Minibinder edits against addiction module toxin RelE

The target was the bacterial addiction module toxin RelE.

Target sequence: MLASLSLICYNSSTVWQIEFYRDKNGREPLTAFLNGFPFKTRARVVKLIDLLAAYGVLLKEPYTRQIKGKIRELRIKDNLGQVRVLYFTFTGRRIVLLHGFLKKTDKTPGREIALAEKRMKDFIERYGGKS

Starting binder sequence: MFNSPLSAFRRLRASVIRDMLKDMLEKAKKKGASQEVIEELEELIEDAGMLTDEGLRKMKDLLINFKDEEIEKGAKEVAKELEEVL

The two are predicted to dock like this:
Amino acid sequence: MLASLSLICYNSSTVWQIEFYRDKNGREPLTAFLNGFPFKTRARVVKLIDLLAAYGVLLKEPYTRQIKGKIRELRIKDNLGQVRVLYFTFTGRRIVLLHGFLKKTDKTPGREIALAEKRMKDFIERYGGKS
Amino acid sequence: MFNSPLSAFRRLRASVIRDMLKDMLEKAKKKGASQEVIEELEELIEDAGMLTDEGLRKMKDLLINFKDEEIEKGAKEVAKELEEVL
Repeated sequence: MLASLSLICYNSSTVWQIEFYRDKNGREPLTAFLNGFPFKTRARVVKLIDLLAAYGVLLKEPYTRQIKGKIRELRIKDNLGQVRVLYFTFTGRRIVLLHGFLKKTDKTPGREIALAEKRMKDFIERYGGKS
Repeated sequence: MFNSPLSAFRRLRASVIRDMLKDMLEKAKKKGASQEVIEELEELIEDAGMLTDEGLRKMKDLLINFKDEEIEKGAKEVAKELEEVL
């Protein structure tokens, strides 16, 4: 099924721009999180991010889920567990990846959501423009 | 700018490609691959740190034409991953 979706996406030629959240010191928390995994796990994350870039808001369950407000969750199945990446869509066809974690329970813990919300607010305040 | 930093996502993909090549090199050495094959893989690993679209395309072309039977599957897997970038 992923191969079929990727093929459809390539034929449409529309691509969303993927950004990793950077804090005010220039650090990329998601990069640090993902670097802790074997390359095969990181490769699976890359493939799902490619799918997200291709489909954007059209990528639905089981690949993504709305969590709270603008925050959505990208779901990556792996032999080491279920990797989750919290993200939101931003103006100009931009997808901003905020936070990654390993799922230990059926629900996304409140602390992971709160951290993603804080980062989203920070991103919007720094890059959202002022009108 | 011509020399703008790579995006975080492009850097993540590059790290995957580099580690896949390192895994291939380790396997090739254990299976007794020729010195020529080993040197080609070592050069590709070094080049993976210089991630331009042209460099990635050249890397894909080299890997697609890789003829060593023991590592051909690994080379094709990396080439397939490179196709997602290009």

All structures and outcomes here were computed predictions, and none was checked by experiment.

Mutant 1. The takeaway for the binder edit A79M was that predicted binding improved over the starting design. Position 79, in helix 4, made no lasting contact with the target as either alanine or methionine. The binder shifted its pose, bringing its E81 near the like-charged target D50. That pairing would normally be unfavorable, so the contacts did not explain the gain. A79M was kept, and this mutant became the parent, the best design so far and the base for further edits.

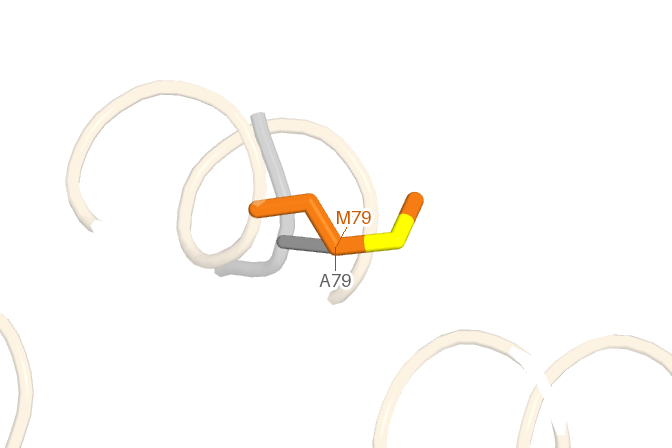
Binder edit A79M, with no target residue near enough to draw; close-ups show the old side chain in gray, the new one in orange and target residues in blue. The close-ups each come from a single predicted structure, whose polar contacts are dashed; a bond that most other predictions lack is treated as absent in the text.

Mutant 2. Carrying A8L+F9M+D19E, the binder was predicted to bind far worse than the parent. In the parent's helix 1, A8 rested on target F20, F9 lay among target I18, F20, V46, I49 and D50, and D19 touched target F39 and formed a salt bridge with target R42. The mutant could not be placed reliably. Losing an aromatic ring from a largely hydrophobic patch was a plausible cause, but the edits were not separated.

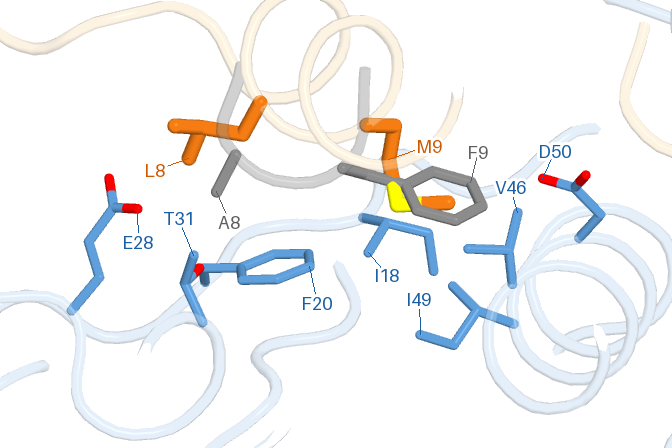
Binder edits F9M and A8L, with target I18, F20, V46, I49 and D50.

Mutant 3. In the computational screen, L12F+R13Y was predicted to weaken binding greatly. In helix 1 of the parent, L12 sat against target L34, R42 and V46, while R13 leaned on target V46 and paired with target D50. No trustworthy pose emerged for the mutant. Tyrosine has no positive charge to offer an aspartate, which may have mattered, though this pair alone could not show which edit was responsible.

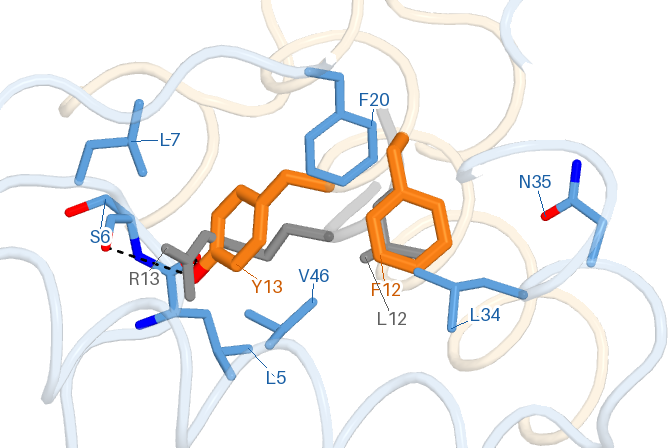
Binder edits L12F and R13Y, with target F20, L34, N35 and V46.

Mutant 4. A8S+F9Y+R57K was annotated as strongly lowering predicted affinity relative to the parent. Binder S8 stayed on target F20 and added a hydrogen bond to target E28. Binder Y9 gained a hydrogen bond to target D50 but lost the contacts that F9 had with target F20 and V46. Position 57, in helix 3, stayed off the target. Elsewhere, binder L12 left target R42, and binder E81 moved away from target D50. The new hydrogen bonds apparently did not repay the lost hydrophobic packing.

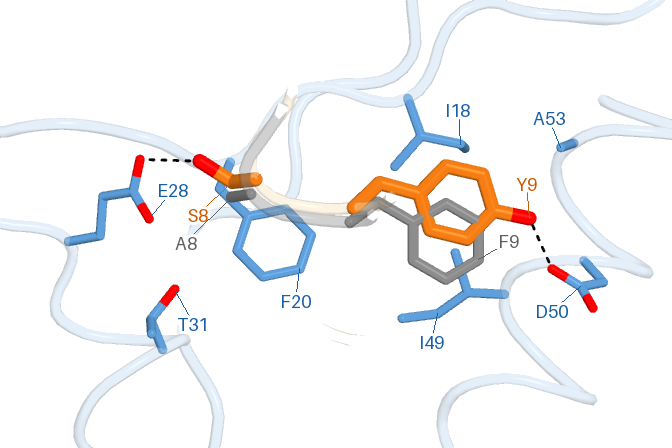
Binder edits F9Y and A8S, with target I18, F20, E28, I49 and D50.

Mutant 5. Once F9L+K80N+E81K was made, the modelled interaction was weaker than the parent's. Of the broad patch that binder F9 had covered, L9 reached only target I49. In helix 4, N80 no longer put a positive charge near target K47, and K81 grazed target A43 where E81 had been close to target D50. Relieving like charges should help, so the smaller reach of leucine seemed the likelier cause of the loss.

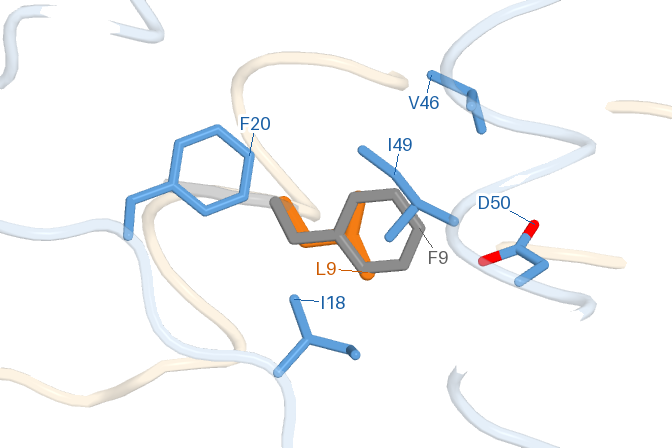
Binder edit F9L, with target I18, F20, V46, I49 and D50.

Mutant 6. In the presence of S15E+V16K+E84R, predicted binding appeared sharply diminished. The parent's S15 hydrogen-bonded to target R42, its V16 fitted against target R42 and A43, and its E84, in helix 4, touched target D50 despite their shared charge. The mutant's position on the target was uncertain. Although E15 and R84 looked complementary in charge, K16 would have put a long, positive side chain beside target R42, which may have outweighed any benefit.

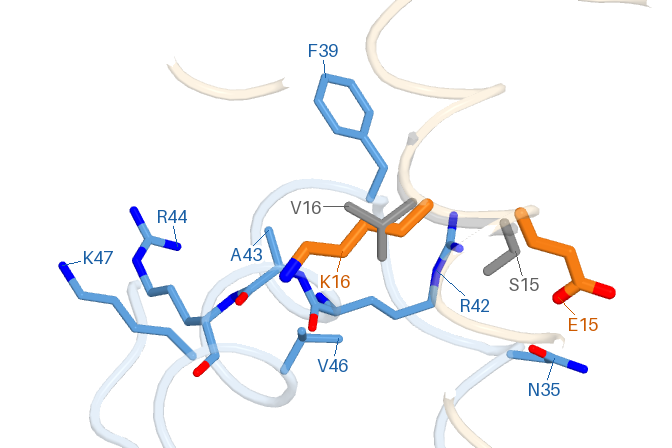
Binder edits V16K and S15E, laid onto the parent's pose, with target F39, R42, A43 and V46.

Mutant 7. For L12I+D19Q+D23N, the upshot was that predicted binding deteriorated. Binder I12 kept target L34 but exchanged target R42 and V46 for F20 and T31. Farther along helix 1, Q19 still lay on target F39 but lacked the salt bridge to target R42, and N23 only brushed the F39 ring on which D23 had rested. The lost charge pair and the altered fit of a beta-branched side chain could each have contributed.

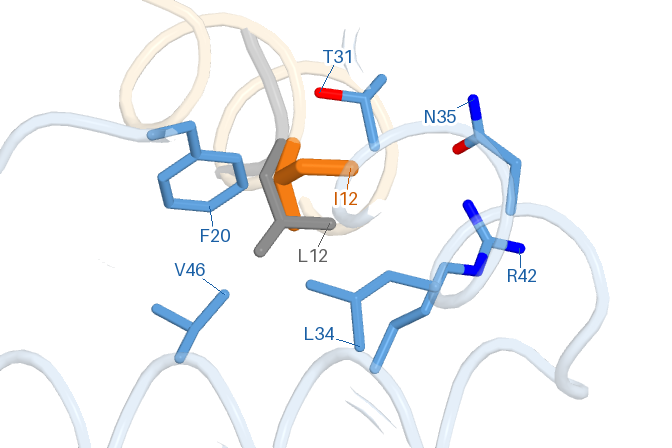
Binder edit L12I, with target F20, T31, L34, R42 and V46.

Mutant 8. With A8W+R11N+K80F, the binder was expected to bind much worse than the parent. Before the edits, binder A8 met target F20, binder R11 formed a salt bridge with target E28 while lying near target R22, and binder K80 was close to target K47. No dependable pose was found afterward. Tryptophan may have been too large for the alanine's place, and the short, neutral asparagine could not have kept the salt bridge.

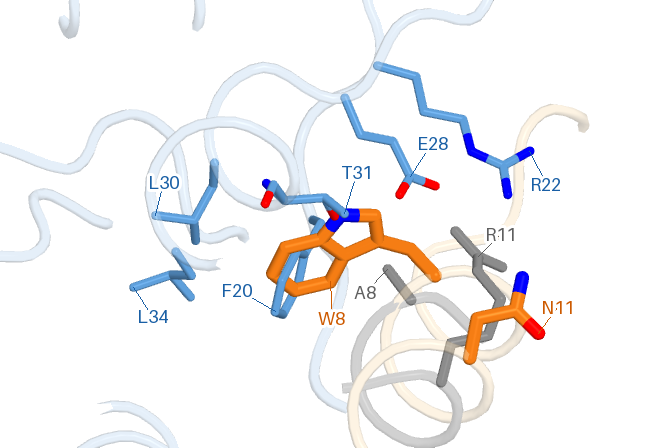
Binder edits A8W and R11N, laid onto the parent's pose, with target F20, R22 and E28.

Mutant 9. In the screen, R13K+E81I+V85A was predicted to strengthen binding. Binder K13 did what arginine had done, lying on target V46 and pairing with target D50. In helix 4, I81 removed a negative charge from near target D50 and lightly touched target V46, while position 85 had no stable contact before or after. Binder L12 lost its contact with target L34. Reduced repulsion around D50 was a reasonable explanation, though no edit was tested alone. All three were carried forward in the new parent.

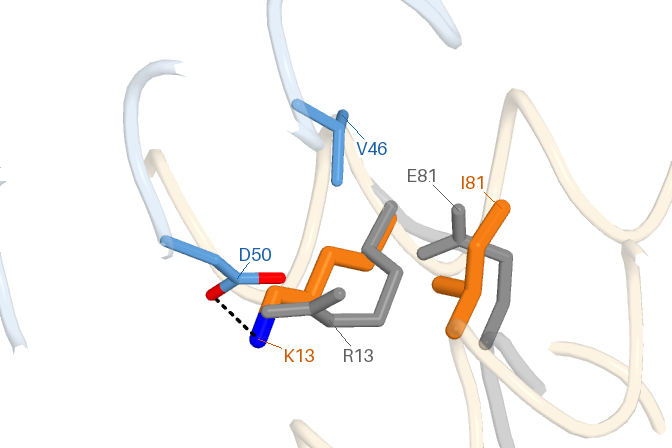
Binder edits R13K and E81I, with target V46 and D50.

Mutant 10. L12F+K13M+E84Q was classed as affinity-lowering in the predictions. Binder F12 added target F20 and L34 to the R42 and V46 contacts of leucine, and binder S15 lost its hydrogen bond to target R42. Binder M13 stayed on target V46 but gave up the salt bridge to target D50, which binder Q84 still touched, now without a like charge. Wider packing and less repulsion seemed insufficient to make up for the missing polar contacts.

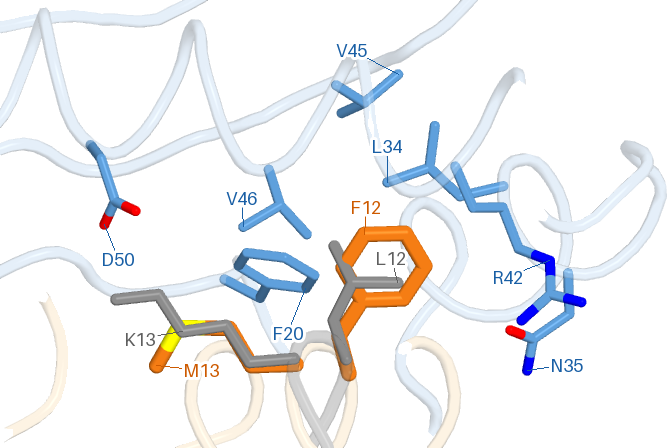
Binder edits L12F and K13M, with target F20, L34, R42, V46 and D50.

Mutant 11. Once F9Y+R11E+L12R was introduced, the computed interaction was severely undermined. The parent's F9 and L12 both covered target V46 and neighboring residues, and its R11 paired with target E28. The mutant had no reliable placement from which to read contacts. Chemically, the edits brought a hydroxyl and a charge to a mostly nonpolar surface and set an acid opposite target E28, and any of these could have hurt.

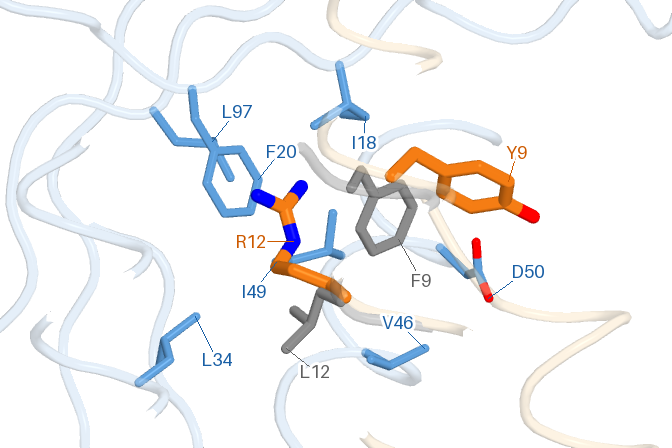
Binder edits F9Y and L12R, laid onto the parent's pose, with target I18, F20, L34, V46 and D50.

Mutant 12. With A8Y+R11N+L12M present, modelled binding appeared far weaker than the parent's. The edits replaced the alanine on target F20, the arginine paired with target E28 and the leucine against target R42 and V46, and the resulting pose was uncertain. Like mutant 8, this one combined a bulky ring at binder position 8 with loss of charge at 11, suggesting that the combination was poorly tolerated. The effect of M12 remained unknown.

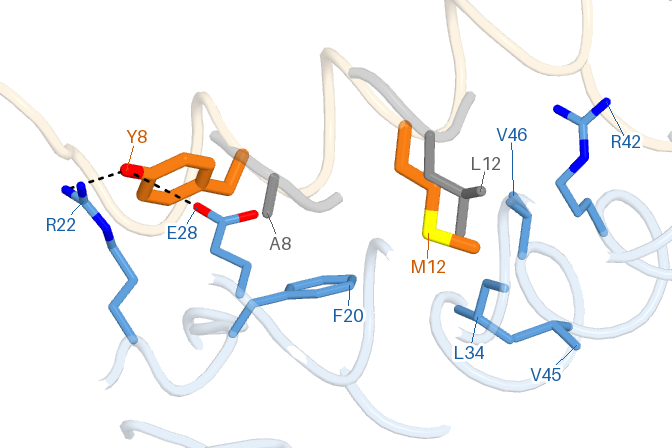
Binder edits L12M and A8Y, with target F20, R22, E28, L34, R42 and V46.

Mutant 13. The takeaway for D47Y+K60H was an improvement in predicted binding. Binder position 47 lay in helix 2 and position 60 in helix 3, and neither made a persistent target contact with its old or new side chain. The contacts therefore did not account for the result, although an indirect effect on the binder's own fold was possible. Both edits were kept, and this mutant became the parent.

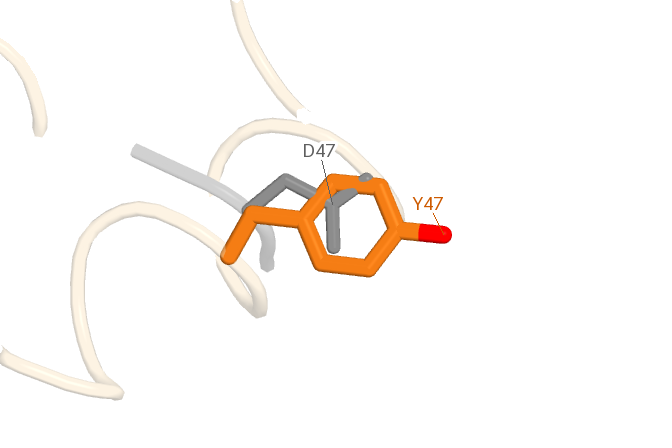
Binder edit D47Y, with no target residue near enough to draw.

Mutant 14. Carrying R11K+L12F+K13E, the binder was computed to bind far worse than the parent. In that parent, R11 paired with target E28, L12 lay on target L34 and V46, and K13 touched target V46 and paired with target D50. The mutant could not be positioned with confidence. Binder K11 conserved its charge, whereas E13 would have faced target D50 with another acid, making that reversal the most plausible cause.

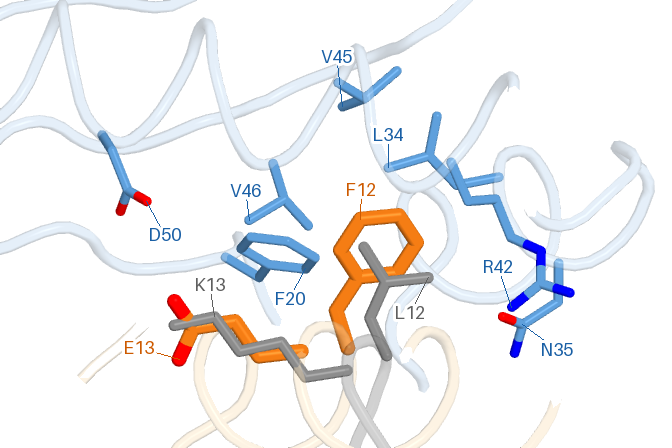
Binder edits L12F and K13E, with target F20, L34, R42, V46 and D50.

Mutant 15. In the computational screen, L12F alone was predicted to leave binding about unchanged. Binder F12 kept target L34 and V46 and also reached target F20 and R42, but binder S15 lost its hydrogen bond to R42. The gain and loss may have cancelled, and the parent kept L12. This suggested that the losses in mutants 3, 10 and 14 owed more to their other edits, which in each case removed the positive charge at binder position 13.

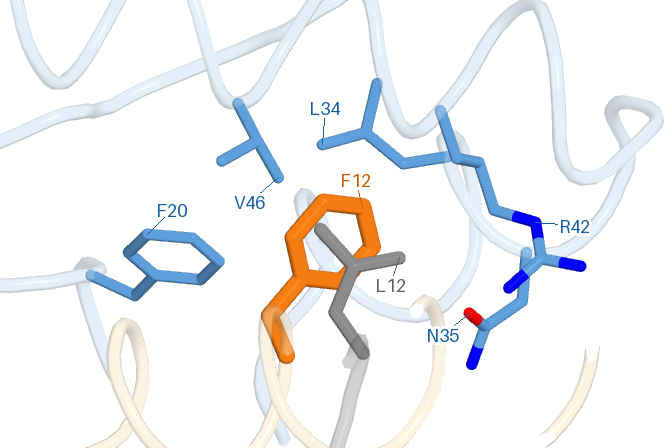
Binder edit L12F, with target F20, L34, N35, R42 and V46.

Mutant 16. F9I+K13L+D19R was annotated as greatly lowering predicted affinity. It removed the binder's aromatic ring from the patch around target I18, F20 and I49, along with the side chains that formed salt bridges to target D50 and R42. No credible pose was obtained. Binder R19 would also have set a positive charge against target R42, so several losses may have added up.

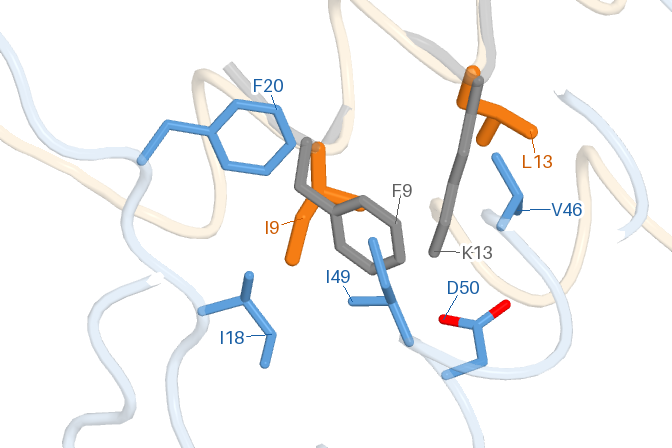
Binder edits F9I and K13L, laid onto the parent's pose, with target I18, F20, V46, I49 and D50.

Mutant 17. Once A8R was made, the predicted interaction was weakened relative to the parent. Binder A8 had rested on target F20, whereas R8 lay along target R22 and E28, forming a salt bridge with the glutamate while close to the arginine's like charge. Binder R11 lost its own bridge to target E28, and binder L12 gained contact with target F20. The edit seemed merely to move an existing salt bridge while adding repulsion.

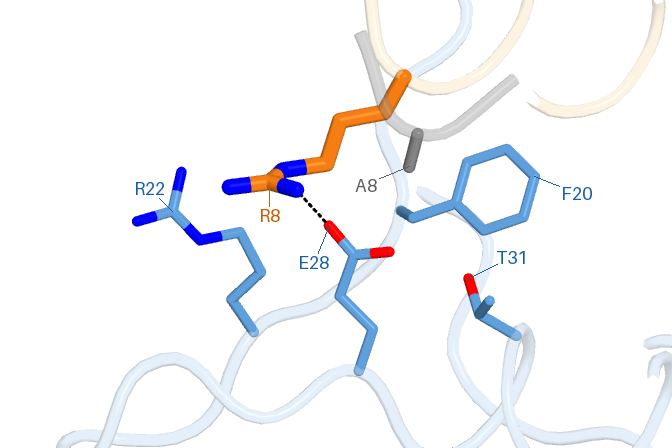
Binder edit A8R, with target F20, R22, E28 and T31.

Mutant 18. In the presence of F9M+R11Q+L12N, computed binding appeared heavily diminished. The parent's F9 spanned the hydrophobic patch, its R11 paired with target E28, and its L12 covered target L34 and V46. The mutant's pose was too uncertain to interpret. Methionine lacks the flat ring, glutamine the charge and asparagine the nonpolar surface that those contacts appeared to need, but the share of each was unresolved.

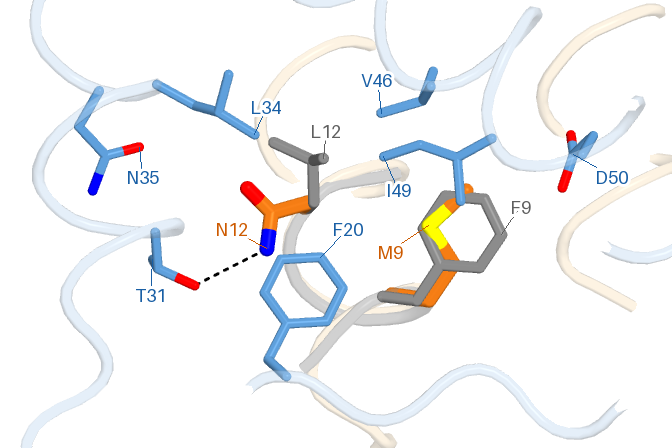
Binder edits F9M and L12N, with target F20, L34, V46, I49 and D50.

Mutant 19. For L12F+F66L, the upshot was that predicted binding held roughly steady. As in mutant 15, binder F12 added target F20 and R42 to the L34 and V46 contacts of leucine, while binder S15 lost its hydrogen bond to target R42. Binder position 66, in a loop, did not engage the target with either side chain and appeared to add little. Neither edit was kept.

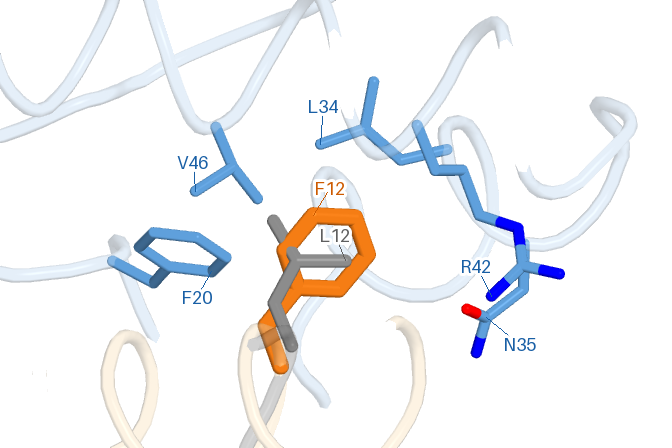
Binder edit L12F, with target F20, L34, N35, R42 and V46.

The best design overall was mutant 13, which carried R13K+D47Y+K60H+A79M+E81I+V85A. It was predicted to bind far better than the starting design, and its interface was modelled with confidence.

Final binder sequence: MFNSPLSAFRRLKASVIRDMLKDMLEKAKKKGASQEVIEELEELIEYAGMLTDEGLRKMHDLLINFKDEEIEKGAKEVMKILEEAL

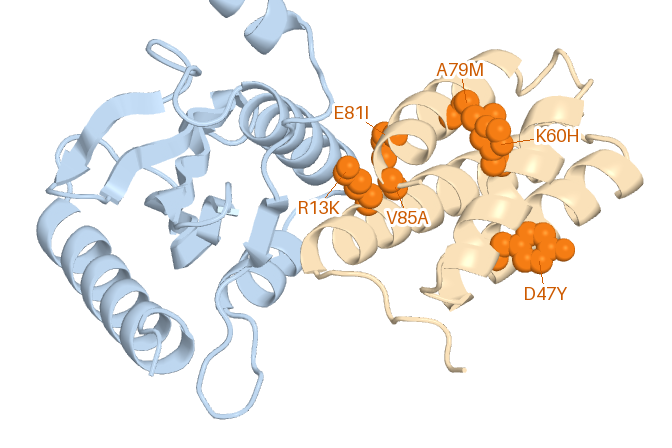
The whole final complex, with the target in pale blue, the binder in pale orange and the side chains that differ from the start as orange spheres.

The predictions favored a binder whose helix 1 laid nonpolar side chains across the target's strand residues I18 and F20 and helical residues L34, V46 and I49. Phenylalanine was preferred at binder position 9, where every mutant with methionine, tyrosine, leucine or isoleucine fared worse, though always alongside other edits. Position 8 did best as a small alanine, and position 12 accepted leucine or phenylalanine about equally. Farther along, the best design kept binder V16 against target R42 and A43, and binder M20 and D23 on target F39.

Around that core, the predictions favored complementary polar groups: arginine at binder position 11 for target E28, lysine or arginine at 13 for target D50, and serine at 15 and aspartate at 19 for target R42. They disfavored mutants that neutralized or reversed those charges, put bulk at position 8, or put polar or charged side chains at 9, 12 or 16, although most of this evidence came from combined edits. The predicted gains came from mutants that preserved the chemistry of helix 1 and changed residues with little or no target contact, including one that removed an acid from near target D50.